# Editing a nanobody against a nuclear transport factor 2 family protein

The target was a nuclear transport factor 2 family protein from Actinomycetota.

Target sequence: MRSDDLKALREQVVRTHMQSENTQQFDETIGTFSHPYYELVATGEVFDGEQAVRDYYRASRAATPDQRNELIAMHSTDDAVIVEFWLRGTPAGSARGFECRMIAIFEFDGERIVSERVYWDRQTIRRQLLGT

Starting nanobody, numbered sequentially rather than by an antibody scheme: QVQLQESGGGLVQAGGSLRLSCAVSGISFRGRYNYWYRQAPGKQRELVAIIEDDGDTDYADSAKGRFTISRDNTKNTVYLQMDNLKPEDTAVYYCNAVKSVASYWGQGTQVTVSS

Predicted starting complex, target first:
Amino acid sequence: MRSDDLKALREQVVRTHMQSENTQQFDETIGTFSHPYYELVATGEVFDGEQAVRDYYRASRAATPDQRNELIAMHSTDDAVIVEFWLRGTPAGSARGFECRMIAIFEFDGERIVSERVYWDRQTIRRQLLGT
Amino acid sequence: QVQLQESGGGLVQAGGSLRLSCAVSGISFRGRYNYWYRQAPGKQRELVAIIEDDGDTDYADSAKGRFTISRDNTKNTVYLQMDNLKPEDTAVYYCNAVKSVASYWGQGTQVTVSS
Repeated sequence: MRSDDLKALREQVVRTHMQSENTQQFDETIGTFSHPYYELVATGEVFDGEQAVRDYYRASRAATPDQRNELIAMHSTDDAVIVEFWLRGTPAGSARGFECRMIAIFEFDGERIVSERVYWDRQTIRRQLLGT
Repeated sequence: QVQLQESGGGLVQAGGSLRLSCAVSGISFRGRYNYWYRQAPGKQRELVAIIEDDGDTDYADSAKGRFTISRDNTKNTVYLQMDNLKPEDTAVYYCNAVKSVASYWGQGTQVTVSS
């Protein structure tokens, strides 16, 4: 497969991954990984393996049932797809929701994601939930 | 099994003080965000105060200067000191802890401030 063709395929895999999160089709989301591996960079927490990543998705949606991502930009390198996106949601039990920009880095081997790591602006979410 | 248990609510006259406690078991404080929310009659639940695992704090405008969130890591307990209480502070106060996006709630404690 040519390099440009592989980048286009990987970008489609990331689109599928992100769309399946919005529809809560987590079997499809998990299926985009060769081995599910997810890092929350702000806290240093790592979820390694299918069960750990699936549990993370369930806990995240229990905490913020209406959570949605909206893709802003996508950039491909030889080994990764990098996305900027909006994350929006209203934590369960909260009068206020949040909207923040985020970066995710999807590292690839062939056609499958081998790791995802996510950067987000906790300060913006914090201020929005407080109403400041 | 994670449990949050609030205590310290009650009836107090305006201008008085209360200290709420939230005993947390089943999760450590590392990487944990702790919150106090309140819900007044007929209103939506609102966030009042935050303490992060590094000790950084923040408050809603209605609480600034009157309320202080703190914690005791050896007891795994989060506090809300509420001073100069007003009738509009009357609400059920809820403790919330979030770790790794998992969110845990207490059952709440009633605070009633009389004129």

Every structure and binding outcome here came from prediction, not measurement.

## The loops facing target Glu45, Arg122 and Arg126

The first variant combined R32P and S100G. Binder Arg32, in CDR1, had no lasting contact, while Ser100, in CDR3, hydrogen-bonded to target Glu45 through backbone and side chain and lay against Phe47. Predicted binding after these edits was greatly reduced. Pro32 found no partner, Gly100 only grazed Glu45, and binder Tyr37 left target Ser94. Losing the hold on Glu45 may have been the cost in this background.

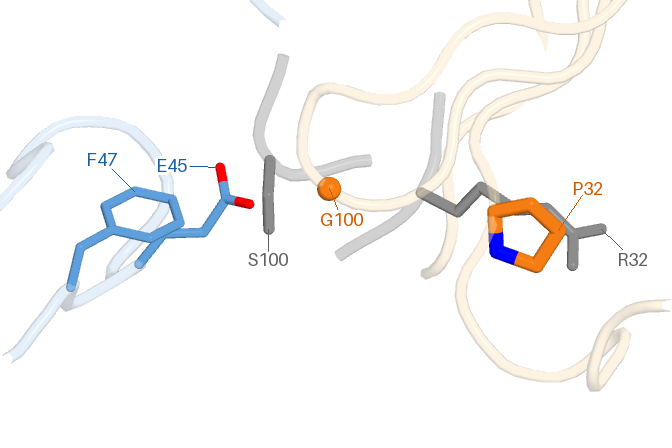
S100G and R32P with target Glu45 and Phe47, showing old side chains in gray, new ones in orange and target residues in blue. In every panel, a dashed line is a polar contact in that particular model; only those that persist from model to model count as bonds in the text.

Next came I50Q and A102Y. Binder Ile50, in CDR2, rested on target Arg126 and Leu130, and Ala102, in CDR3, brushed target Ala59. The modelled binder now bound far less readily. No reliable pose emerged, so contacts could not explain the loss.

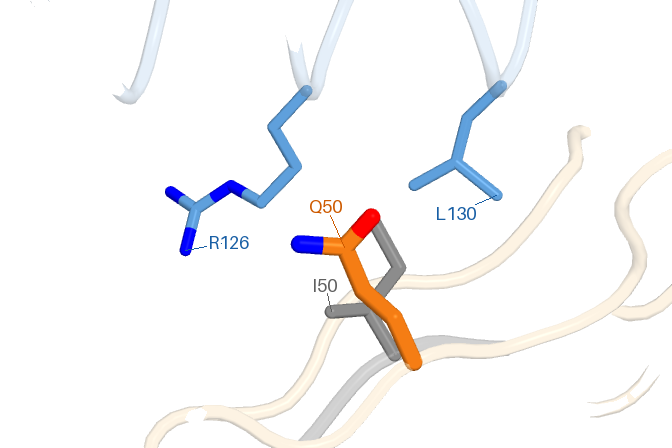
I50Q with target Arg126 and Leu130.

I50L was paired with D58S in CDR2, where Asp58 formed a salt bridge with target Arg126 and leaned on Leu130. According to the model, the pair likely diminished binding severely. The pose was again uncertain, leaving the effects of shape and charge unresolved.

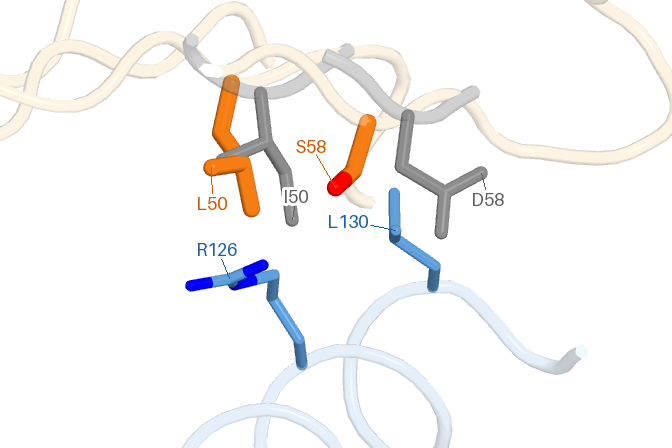
I50L and D58S with target Arg126 and Leu130.

Y33W enlarged a CDR1 ring that lay against target Arg122. For this binder, the edit was predicted to hinder binding. Trp33 kept that contact, but binder Glu52 lost its salt bridge to Arg122, suggesting that the bulkier ring disturbed the arginine.

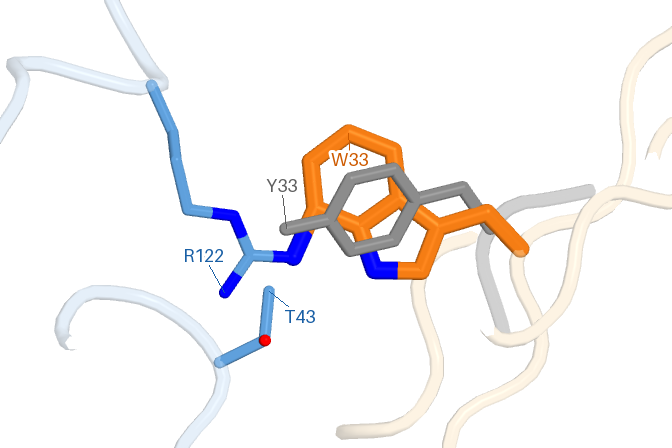
Y33W with target Thr43 and Arg122.

Y33W then came with S100T, altering the binder serine that held target Glu45 and Phe47. The prediction marked this as probably a much worse binder. Trp33 still met target Arg122, but Thr100 kept only a side-chain hydrogen bond to Glu45, and framework Tyr37 and Arg45 lost their packing against target Ser94 and Gly93. Threonine's branch plausibly displaced the CDR3 backbone.

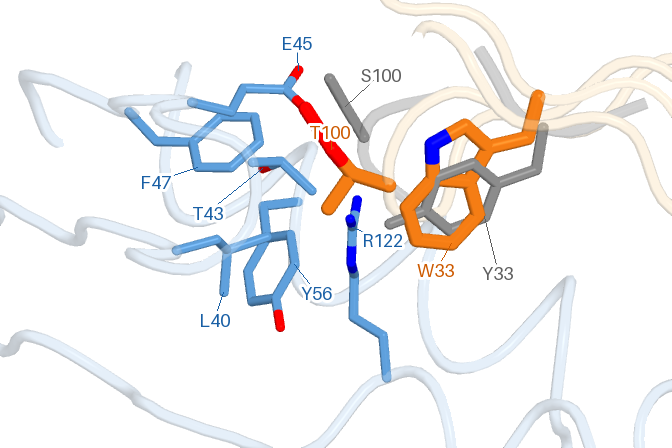
S100T and Y33W with target Thr43, Glu45, Phe47 and Arg122.

## CDR3 and the helix around target Tyr56

G31I and V101G changed a CDR1 glycine with no stable contact and a CDR3 valine seated against target Tyr56, Ala59 and Ser60. Computed binding after the pair improved, and this became the parent sequence. Ile31 found no partner and Gly101 merely skimmed the helix, but binder Arg32 now touched target Thr43 and hydrogen-bonded to its backbone. Less bulk may have let the binder settle, though neither edit was tested alone.

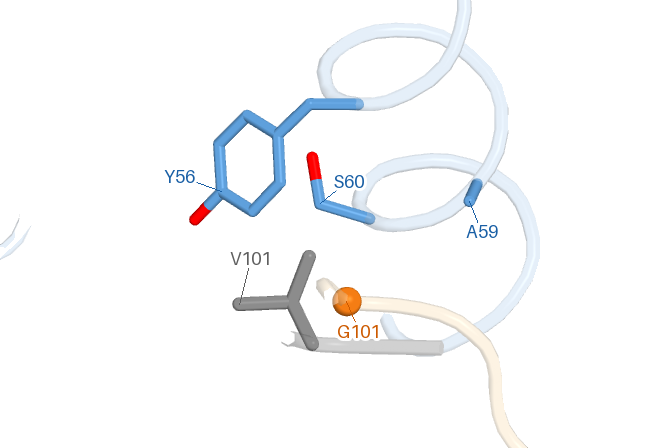
V101G with target Tyr56, Ala59 and Ser60.

G101Y put a ring where glycine had skimmed that helix. The binder was now expected to bind far less readily. Tyr101 pressed against target Tyr56 and Ala59, while binder Asp58 lost its salt bridge to target Arg126. Bulk here probably levered the binder out of position.

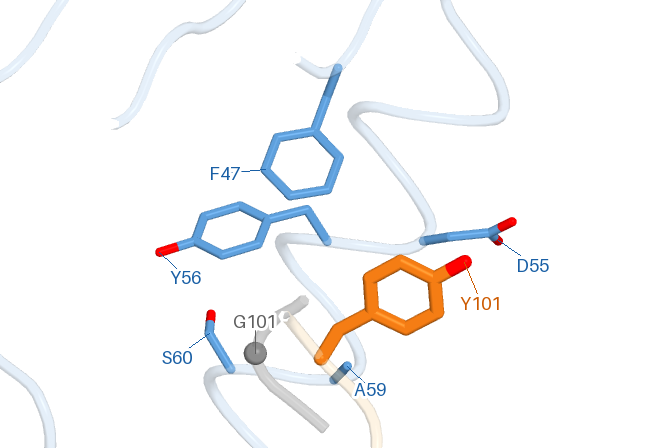
G101Y with target Tyr56, Ala59 and Ser60.

## Around target Thr43 and the arginine helix

R32N, E52Y and S103N came together. Binder Arg32 had held target Thr43, Glu52 in CDR2 had bridged target Arg122 and Arg126, and Ser103 in CDR3 had rested on target Ala63. By the model's account, these edits likely diminished binding sharply. There was no dependable pose, so blaming the lost negative charge remained a guess.

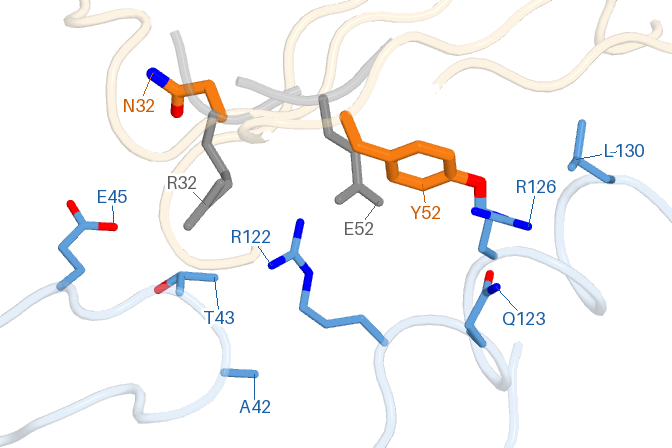
E52Y and R32N with target Thr43, Arg122 and Arg126.

Another variant carried Y33Q, D56N and S100F. Binder Tyr33 had brushed target Thr43 and Arg122, Asp56 in CDR2 had bridged target Arg126, and Ser100 had held target Glu45 and Phe47. For this binder, the combination greatly hindered predicted binding. Gln33 touched lightly, Asn56 lost contact, and Phe100 lay against Glu45 and Phe47 with the backbone bond intact. Binder Tyr37 and Arg45 lost packing and Asp58 its salt bridge, perhaps because the ring shifted the binder.

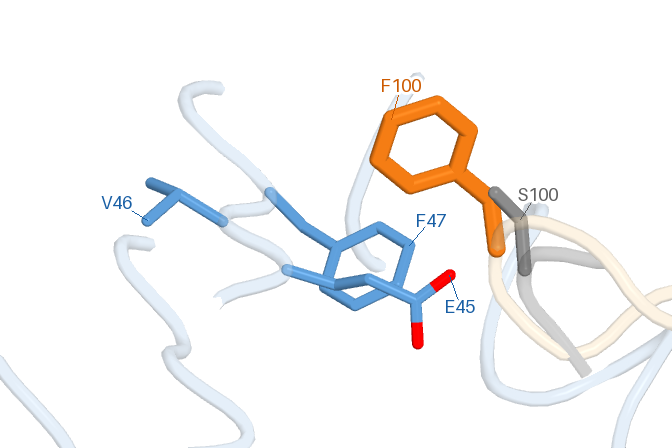
S100F with target Glu45, Val46 and Phe47.

R32A trimmed the binder arginine that held target Thr43. The computed verdict was probably a better binder, and it became the parent sequence. Ala32 only grazed target Thr43 and Glu45, while binder Glu52 gained packing against target Arg126. Removing a long, positive side chain near the target's arginines may have outweighed the lost hydrogen bond.

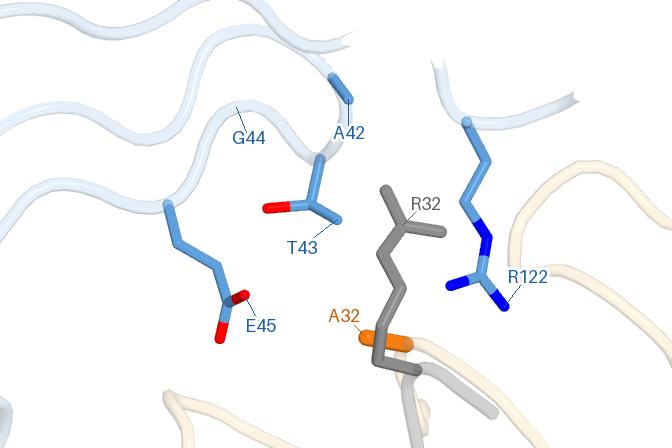
R32A with target Thr43, Glu45 and Arg122.

D56G removed a binder carboxylate paired with target Arg126. Modelled binding after this edit was reduced. Gly56 made no lasting contact, and at target Arg122, binder Tyr33 and Asp53 gained polar contacts while Tyr35 lost its hydrogen bond. The missing charge or a looser CDR2 could have been responsible.

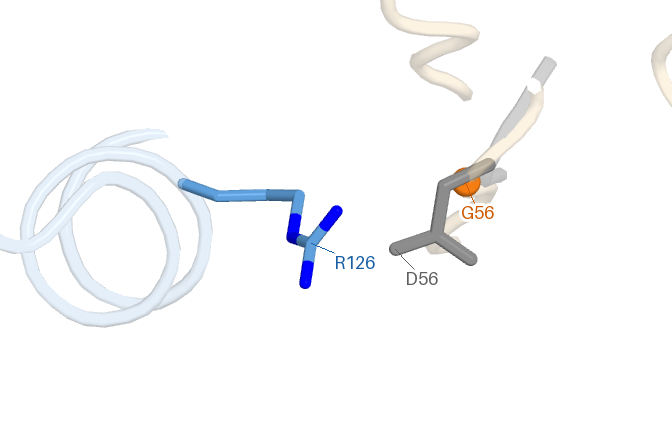
D56G with target Arg126.

A32P, Y33F and S100G followed. Binder Ala32 had grazed target Thr43 and Glu45, Tyr33 had leaned on target Arg122, and Ser100 had held target Glu45 and Phe47. The binder was now predicted to bind more readily, and all three edits entered the parent sequence.

Pro32 nestled against Thr43 and Glu45 with a backbone hydrogen bond to Arg122, Phe33 covered Thr43 and Arg122, and binder Asp53 bridged Arg122. Gly100 kept the backbone bond to Glu45. Proline and glycine had fared badly at these positions in the first variant, so their value apparently depended on the surrounding sequence.

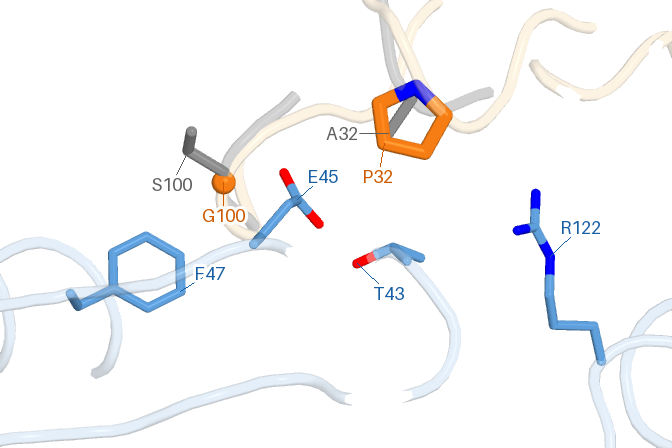
S100G and A32P with target Thr43, Glu45, Phe47 and Arg122.

I50F, D53Y and D58Y placed rings across CDR2, where Ile50 and Asp58 had met target Arg126 and Leu130, and Asp53 had bridged target Arg122. The model indicated that this likely diminished binding greatly. Crowding was conceivable, but no trustworthy pose was available to show it.

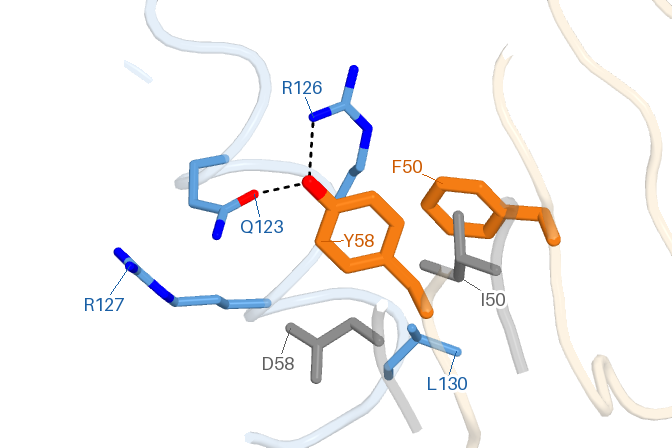
D58Y and I50F with target Arg126 and Leu130.

P32A reverted the binder proline that engaged target Thr43, Glu45 and Arg122. Here the edit was computed to hinder binding. Ala32 held no stable contact, and framework Trp105 left target Gly93. This isolated a contribution from proline, whose rigid ring probably shaped CDR1 to fit.

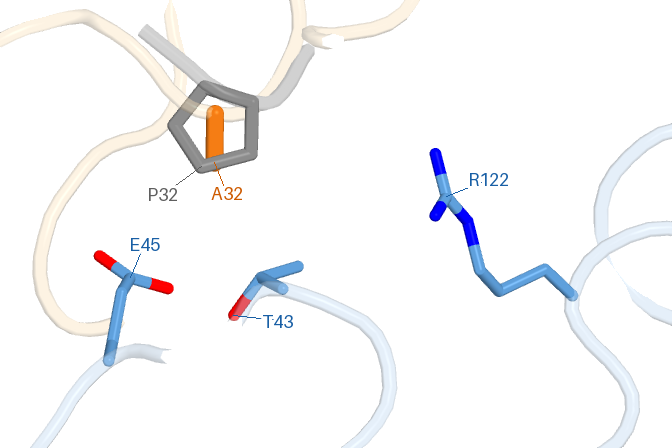
P32A with target Thr43, Glu45 and Arg122.

## CDR2 and the framework face

D58W replaced the binder aspartate that bridged target Arg126 and touched Leu130. The prediction read as probably a neutral change, and the parent sequence stayed. Trp58 lay against Arg126, and binder Asp56 also lost its salt bridge there. Ring packing may have compensated, or these bridges mattered little.

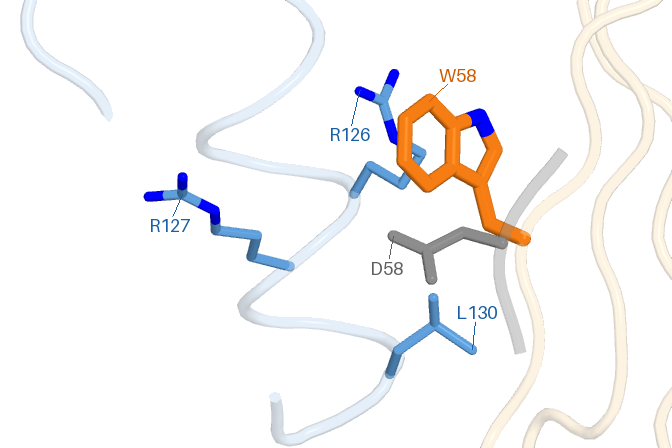
D58W with target Arg126, Arg127 and Leu130.

I50T, Y59V and G100Y were combined. Binder Ile50 had rested on target Arg126 and Leu130, Tyr59 had brushed target Leu130 and Thr132, and Gly100 had bonded to target Glu45. Expected binding afterwards was reduced. Those contacts survived and Tyr100 added packing against target Glu45 and Phe47, but framework Tyr37 and Arg45 lost theirs. As with Phe100, a ring here may have unseated the framework.

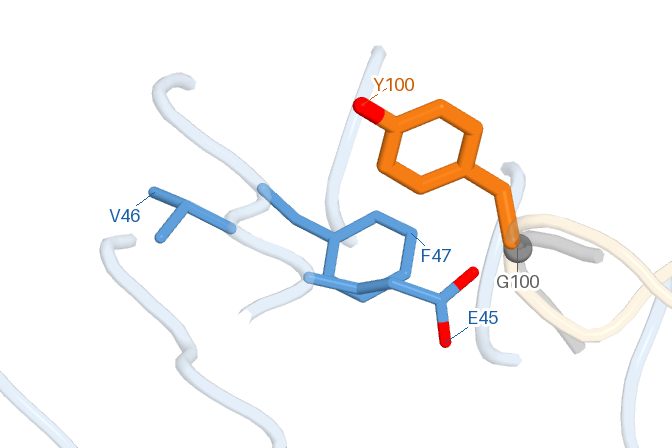
G100Y with target Glu45, Val46 and Phe47.

F33Y, D56G and K99L spanned the three loops. Binder Phe33 had covered target Thr43 and Arg122, Asp56 had bridged target Arg126, and Lys99 had grazed target Glu45. The modelled binder now bound less readily. Tyr33 kept only Thr43, Gly56 and Leu99 made glancing contact, and framework contacts with target Ser94 and Ala95 disappeared. D56G, unfavorable alone earlier, probably contributed.

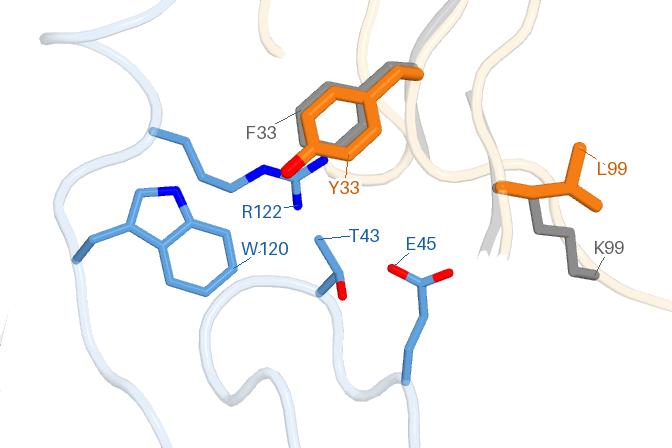
F33Y and K99L with target Thr43, Glu45 and Arg122.

D53R and D58A removed binder acids paired with target Arg122 and Arg126, respectively. From what the model said, they likely had no effect on binding, and the parent sequence stayed. Arg53 hydrogen-bonded to the backbone of target Thr43, Ala58 brushed target Arg126 and Leu130, and binder Tyr35 gained a bond to Arg122 as Pro32 lost its own. Gains may have balanced losses.

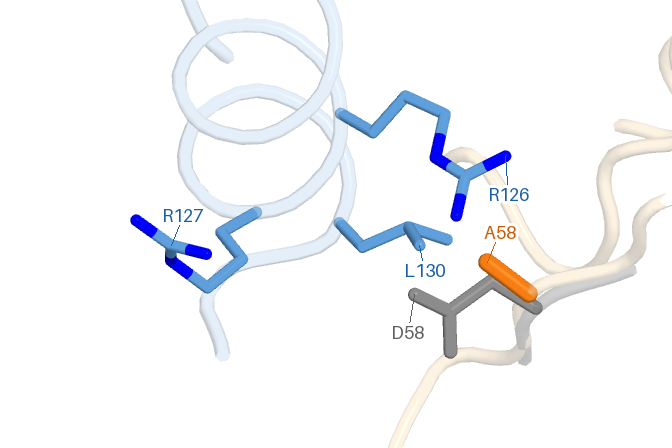
D58A with target Arg126, Arg127 and Leu130.

## The whole interface

The best design carried G31I, R32P, Y33F, S100G and V101G. It had a confidently modelled interface and was predicted to bind far better than the start.

Final sequence: QVQLQESGGGLVQAGGSLRLSCAVSGISFRIPFNYWYRQAPGKQRELVAIIEDDGDTDYADSAKGRFTISRDNTKNTVYLQMDNLKPEDTAVYYCNAVKGGASYWGQGTQVTVSS

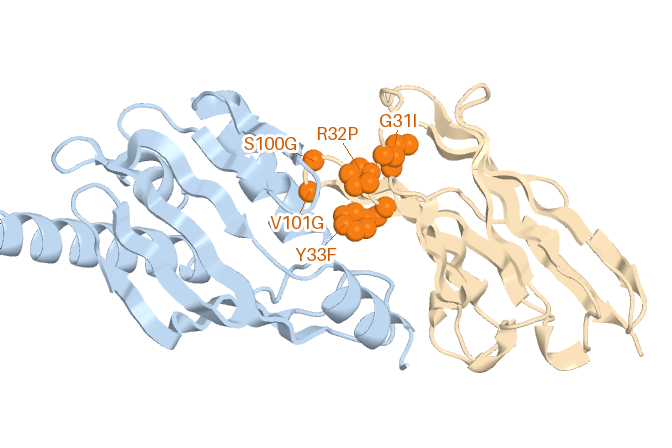
The final complex, with the target pale blue, the binder pale orange and side chains differing from the start as orange spheres.

The predictions favored a binder with rigid Pro32 and aromatic Phe33 against target Thr43 and Arg122, together with glycines at 100 and 101 and a backbone hydrogen bond to target Glu45. They favored keeping nonpolar Ile50 against target Arg126 and Leu130, with acidic Glu52 and Asp56 by the arginines, although positions 50 and 52 were never edited alone. The acids at binder positions 53 and 58 appeared more replaceable.

Framework contacts with target Gly93 to Ala95 looked worth preserving, since they often slipped in weaker variants. The predictions argued against tryptophan at binder position 33, glycine at 56 and bulky side chains at 100 or 101, even where those added local contact.